Fitting a helical minibinder to a Neisseria DUF3077 protein

A helical surface that mixes small nonpolar side chains with charged ones poses an awkward chemical problem. A binder has to cover the greasy parts closely without stranding a charge away from water or pressing like charges together. The target here, a DUF3077 domain-containing protein from Neisseria, offered such a mixture to an 86-residue minibinder. All structures and binding changes below were computed by a predictive model, and none was measured.

Target sequence: MQSSNSIQIQAIQNQAQTVTIPLELANNAADACFYADRAAENLAAILDAAEILTDMAIDQHTFSLTVRKLIKAAKNEVETLAELHSFSLFRTAADLNDEIGSQIHSQTRGAK

Starting binder: DDDREEERRERAEQQAQRIIAHLIKKIRRILRRLLRDIRDDDGDGHDRRDSRRDLFKIVRELAKEIADILDYIQKVLDDLLDRKER

Predicted structure:
Amino acid sequence: MQSSNSIQIQAIQNQAQTVTIPLELANNAADACFYADRAAENLAAILDAAEILTDMAIDQHTFSLTVRKLIKAAKNEVETLAELHSFSLFRTAADLNDEIGSQIHSQTRGAK
Amino acid sequence: DDDREEERRERAEQQAQRIIAHLIKKIRRILRRLLRDIRDDDGDGHDRRDSRRDLFKIVRELAKEIADILDYIQKVLDDLLDRKER
């Protein structure tokens, strides 16, 4: 049996091909995609609420206090999306995608 | 006099609120592009490897653009609130 910390992924472009990647990389890439999608949804909801407030006839003080809180929450979600400095969610997913593509290209070249 | 100064203040606050509303709408358009790019990956048969790498760079750049606009809105809101505290 191969390492229990590895998984097999069937390549979508070629149904008969498989690639092998470390389980930790696959989990990190899945987490990266999940957290990115979640942060973008949260950001969208926060900005929807802020736009509703800008369209309402409310007093300036209430608008400024409420929208400021929403903008602070939105900045936190954006930092998740832009966190590429150490364990970037998008960098991890990009590394997985590059590894899959590299193995597929090697297998395709070898099949010739 | 005092009435004129209050009217100028009210116009400046209304203008700032309109600017904030415009910037929020701009961010929402950018965010719709970002959400589309994250979820609806291009599965139309092109080289996915290069498309995915470009996608992540595009998402990062859009997020940075959104963050810059949010920082500006925050500064405007802080200024509006500080004026009331005077």

Each variant was made from the best design so far, called the reference, and compared with it. The starting binder, which the model could not place reliably on the target, served as the initial reference.

The first variant combined L70V and D71V in the binder's second helix, where neither original residue had a dependable target partner. The pair was predicted to hurt binding and was dropped. The binder's placement remained uncertain, so no contact could explain the decline.

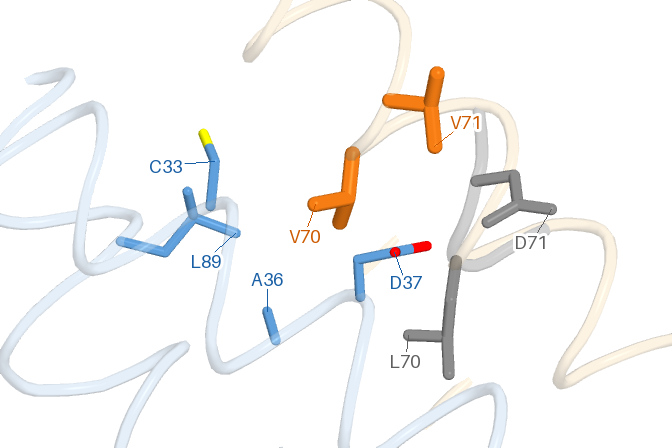
L70V and D71V near target C33, A36, D37 and L89, with the old binder laid onto the new pose, old side chains in gray, new ones in orange and target residues in blue. Each close-up shows one of several predicted models, with close polar atoms joined by dashes; a bond that most other predictions lack is treated as absent in the text.

R28K replaced an arginine in the first helix, likewise without a known partner. Its predicted effect was strongly favorable, and this variant became the reference. The binder now had a defined position, with K28 lying against target L47 and forming salt bridges to D48 and E51. Lysine's hydrocarbon stem and charged tip plausibly suited a leucine flanked by acids, although arginine offers similar chemistry and the contacts did not explain so large a difference.

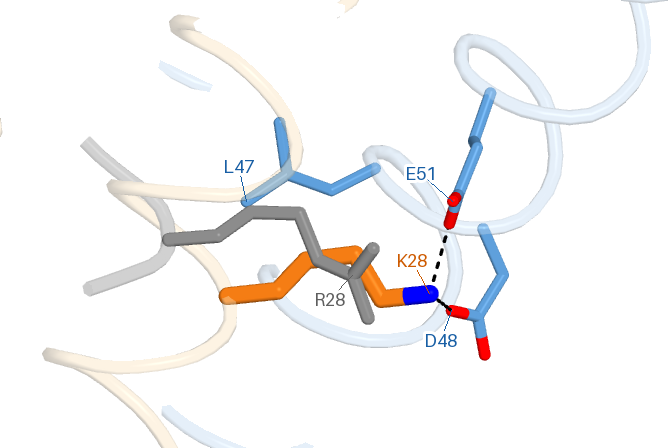
R28K with target L47, D48 and E51.

D50E and D71A came together. Binder D50 had no consistent partner, while D71 formed a salt bridge with target K75. Once both were made, the modelled interaction was undermined. Neither new residue held a target contact, though binder L35 picked up target E41. Losing the salt bridge was a plausible cause, but the replacements were not tested separately.

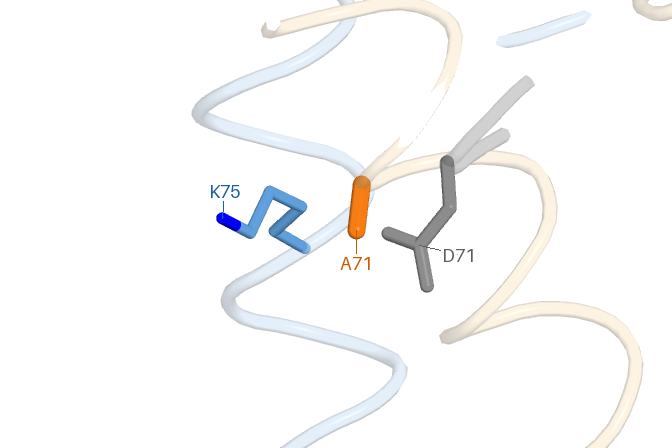
D71A with target K75.

I38Y changed a first-helix isoleucine that rested on target A36 and D37. It neither helped nor hurt predicted binding, and the reference stayed. The tyrosine found no lasting contact, suggesting that the interface could do without the isoleucine's packing.

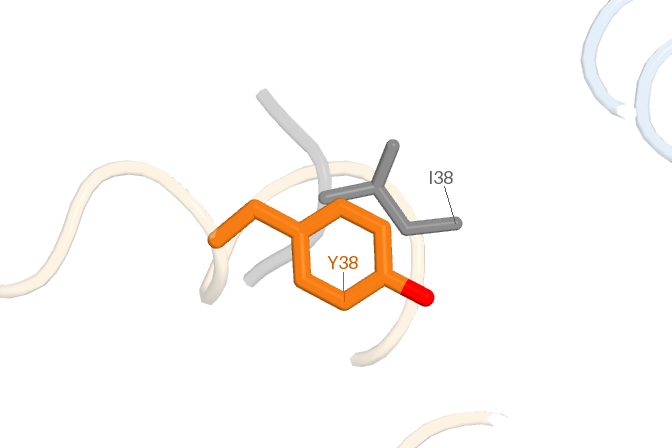
I38Y, with the old binder laid onto the new pose and no target residue close enough to draw.

V59I added one carbon to a second-helix valine that had no regular contact with the target. The computed effect was favorable, and the replacement was carried forward. I59 just grazed target L81, and binder Q17 gained a hydrogen bond to the backbone of target T54. The extra reach may have helped seat the binder, though so light a touch was only a partial explanation.

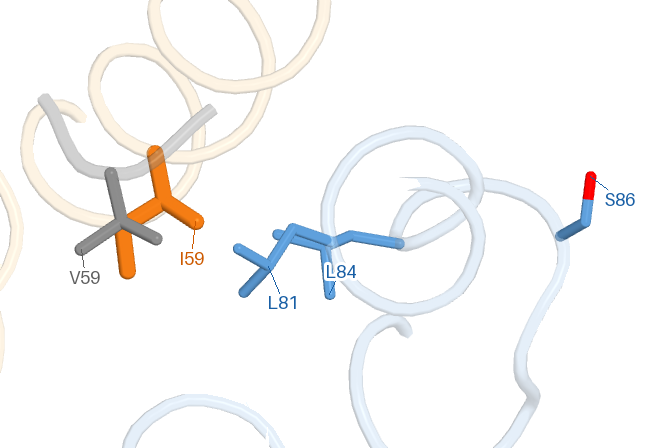
V59I with target L81, L84 and S86.

The next variant paired F56L with I59V. Binder F56 sat against target C33, F90 and A93, and I59 brushed target L81. With both side chains shortened, the predicted interaction was severely undermined. L56 met target F90 and R91, and V59 only skimmed F90. Binder I38 lost target A36 and D37, and binder I66 lost target L43. The aromatic ring may have braced this end of the interface, but the variant also undid the previous gain, so the blame could not be assigned.

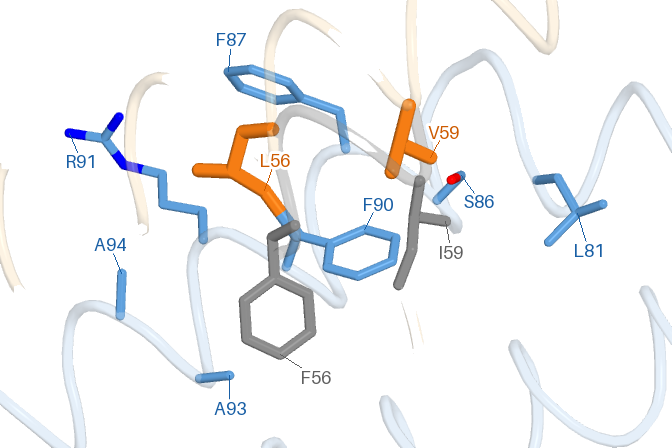
F56L and I59V with target L81, F87, F90, R91 and A93.

A63I enlarged a second-helix alanine nestled against target L81 and A82. It was predicted to hurt binding. The isoleucine kept those neighbors and reached target H85, as did binder I59. Elsewhere, however, binder Q17, I38 and R53 lost their links to target T54, A36 and D98, respectively. A branched side chain in a snug space probably nudged the partners out of alignment.

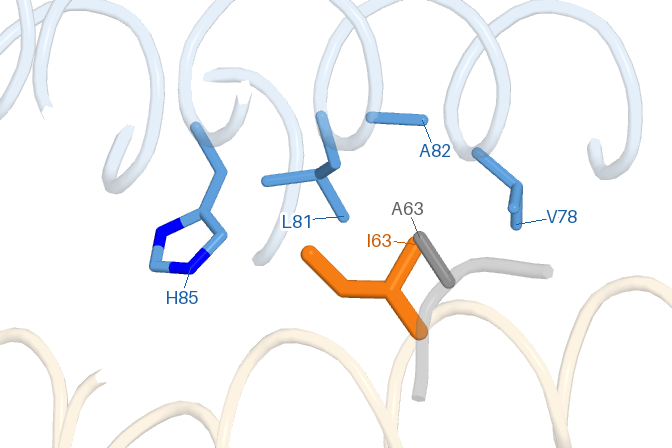
A63I with target V78, L81, A82 and H85.

I38E put an acid in place of the binder isoleucine lying on target A36 and D37. The prediction was unfavorable. E38 made no stable contact, and neighboring R39 lost its salt bridges to target D37 and E41. Since tyrosine had given up the same packing harmlessly, the likelier problem was a negative charge beside the target's acids.

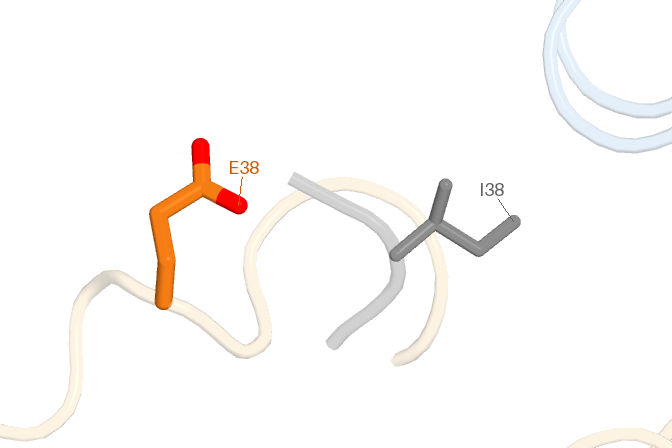
I38E, with the old binder laid onto the new pose and no target residue within drawing range.

L31R and L77Q replaced a leucine in each binder helix. L31 covered target A40, L43 and A44, while L77 lay along target S64, V67 and R68. Once these were made, the computed interaction was badly undermined, and the model could no longer settle on a placement. Burying polar groups where leucines had been was probably costly, though either replacement could have done most of the damage.

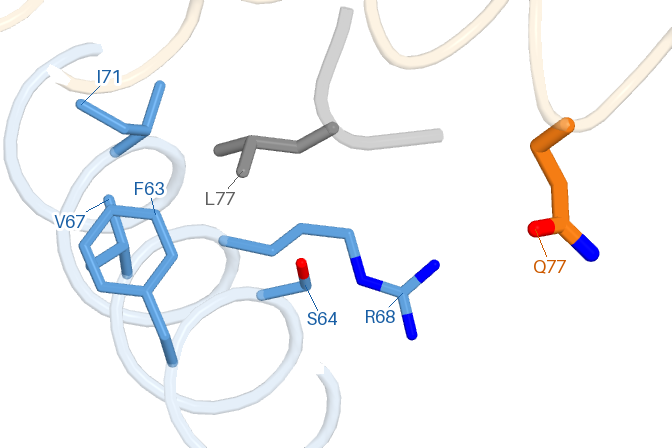
L77Q with target F63, S64, V67, R68 and I71, the variant laid onto the earlier design's pose.

I20L exchanged a first-helix isoleucine, which leaned on target F63, for its isomer. This hurt predicted binding greatly. The leucine still touched F63, while distant binder K84 lost contact with target H61. The position of the side chain's branch may have mattered, but the contacts did not account for the size of the loss.

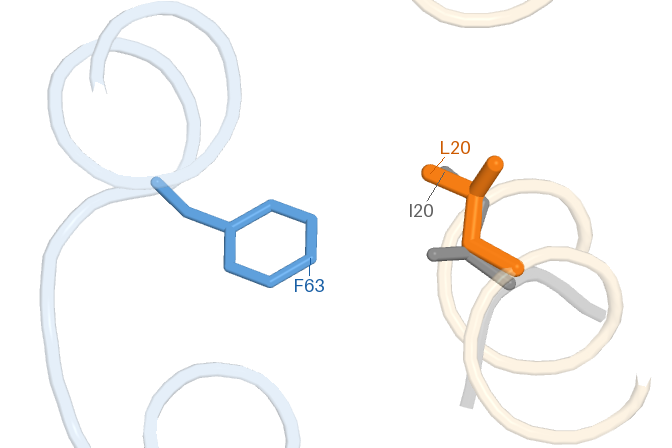
I20L with target F63.

I38F was combined with R53N. Binder I38 touched target A36 and D37, and R53 paired with target D98. The modelled effect was unfavorable. F38 contacted target A36 and F90, whereas N53 had no partner. Binder Q17 lost target T54, F56 lost A93, and I66 lost L43. These scattered losses suggested a shifted fit that could not be traced to either replacement alone.

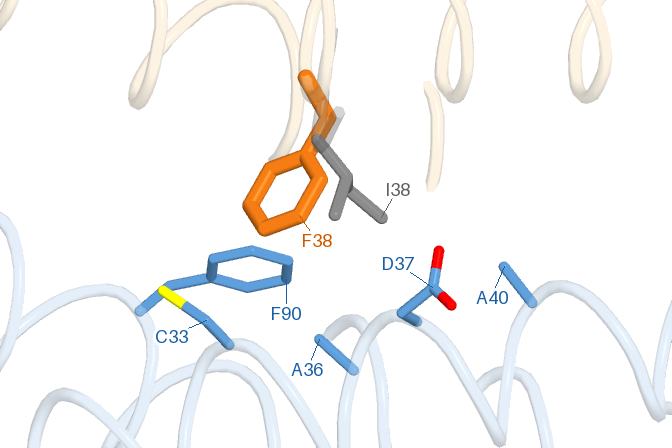
I38F with target C33, A36, D37, A40 and F90.

E13F and A21K both changed the first helix, where E13 touched target Q60 and A21 touched target T54. With the pair in place, the predicted interaction was strengthened, and this became the reference. F13 spread across target D59, Q60 and F63, while K21 lay along E51 and T54 and formed a salt bridge with D55. Binder L77 gained target F63, and the backbone of binder L80 hydrogen-bonded to target Q60, although Q17 lost its bond to T54. Trading an acid for a ring near D59 and adding a base near D55 both made chemical sense, so the credit belonged to the pair.

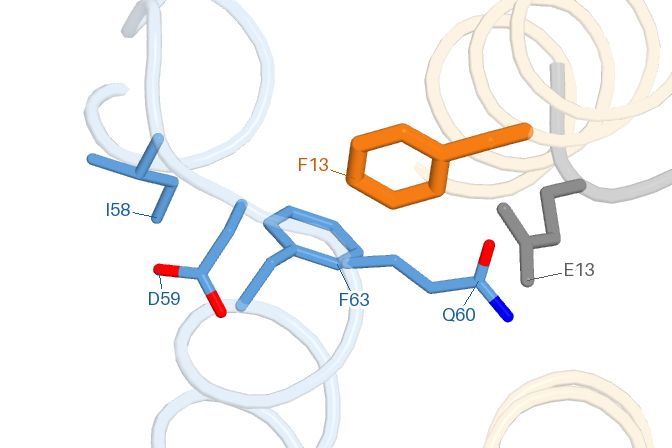
E13F with target I58, D59, Q60 and F63.

D42M replaced an aspartate in the binder's loop that had no settled target contact. It neither helped nor hurt computed binding and was not kept. The methionine reached target C33, but a contact from a loop at the rim apparently added little.

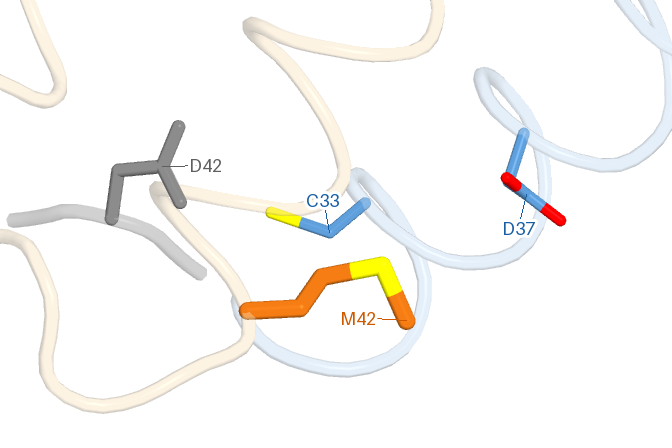
D42M with target C33 and D37, the old binder laid onto the new pose.

R60G removed a second-helix side chain that did not consistently engage the target. The model showed essentially no effect on binding, and the reference stood. The glycine only brushed target H85. The arginine was probably dispensable for the interface, though glycine generally makes a helix less stable.

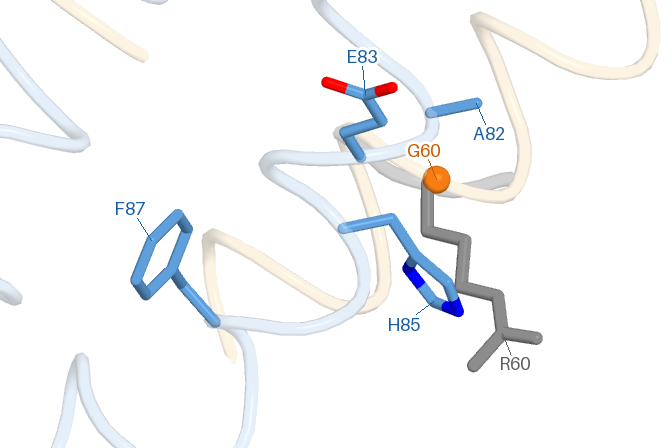
R60G with target A82, E83, H85 and F87.

A67M lengthened a binder alanine in faint contact with target V78. Once it was made, the predicted interaction was preserved as in the reference, which was retained. The methionine lay against target K75 and V78. Unlike binder position 63, this spot seemed to have room for a larger side chain without rewarding it.

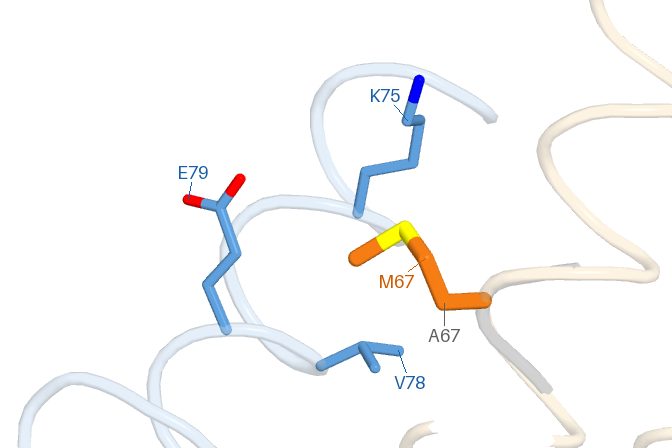
A67M with target K75, V78 and E79.

L77F put a ring in place of the binder leucine surrounded by target F63, S64, V67 and R68. It was predicted to hurt binding sharply. The phenylalanine kept the same neighbors, and binder K21 gained packing with target D55, but binder L81 lost target L65. The ring was probably too bulky or flat for this space and displaced the end of the helix.

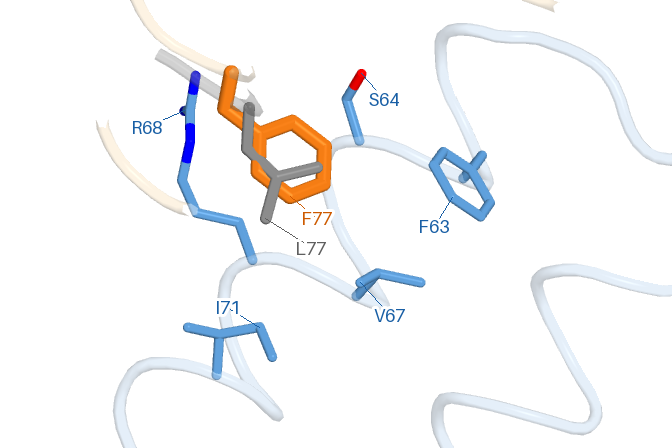
L77F with target F63, S64, V67, R68 and I71.

D78E extended a binder acid that formed a salt bridge with target R68. It had no real effect on predicted binding and was set aside. The glutamate made the same bridge, suggesting that the flexible arginine could accommodate either length.

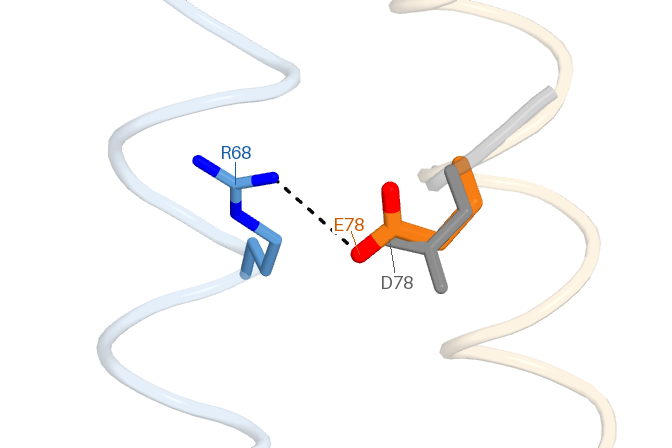
D78E with target R68.

Q74E added a charge to a binder glutamine hydrogen-bonded to target K75. The modelled interaction was preserved, and the reference remained. E74 formed salt bridges with target R68, K72 and K75, while binder L81 lost touch with R68. Exposed charge pairs compete with water, which may explain why they brought no net gain.

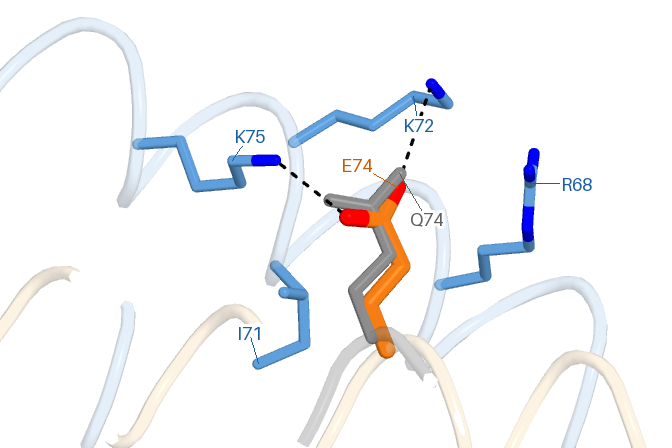
Q74E with target R68, I71, K72 and K75.

R53E reversed the charge of a second-helix arginine that, in this reference, no longer held a target partner. It neither helped nor hurt predicted binding and was not adopted. E53 also stayed unpaired, and binder F56 lost target A93. The earlier bridge to target D98 was apparently not essential here.

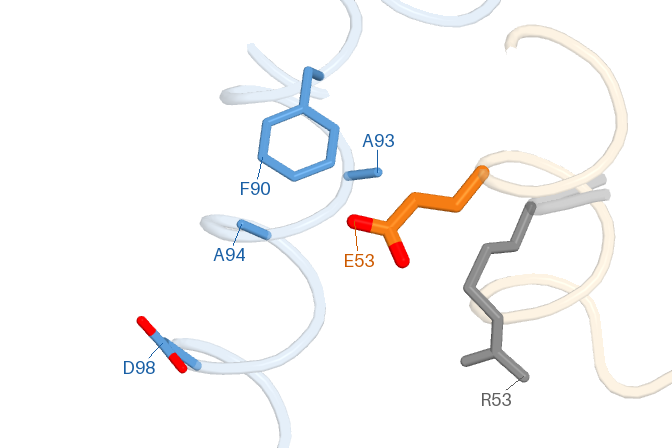
R53E with target F90, A93, A94 and D98.

The best design overall carried R28K, V59I, E13F and A21K. It had a confidently modelled interface and far better predicted binding than the starting binder.

Final binder: DDDREEERRERAFQQAQRIIKHLIKKIKRILRRLLRDIRDDDGDGHDRRDSRRDLFKIIRELAKEIADILDYIQKVLDDLLDRKER

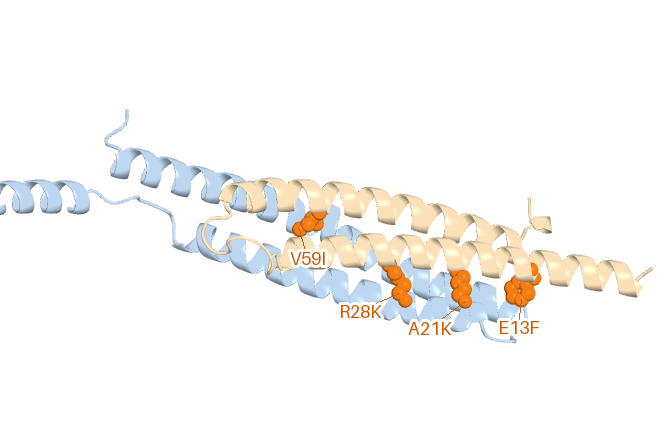
The final complex, with the target in pale blue, the binder in pale orange and side chains that differ from the start as orange spheres.

For this target, the predictions favored closely fitted nonpolar side chains on both binder helices, bordered by complementary charges. On the first helix, that meant isoleucine at 20 against target F63, with I24, I27 and L31 along the stretch from target A40 to E51. Lysine at 28, beside target D48 and E51, gave the clearest predicted gain. Phenylalanine at 13 and lysine at 21 were favored as a pair.

On the second helix, the predictions favored isoleucine at 59 and a small alanine at 63 against target L81, and leucine at 77 against target F63 and V67. Binder F56, L31 and D71 looked worth keeping, although each was replaced only alongside another residue. Positions 42, 53, 60, 67, 74 and 78 tolerated the single replacements tried without benefiting from them.

The predictions argued against an acid at binder position 38, extra bulk at 63 or 77, polar residues at 31 and 77 together, and even leucine at 20. Added contacts at the rim were no guarantee of better predicted binding, while small changes of shape in the closely fitted positions could be costly.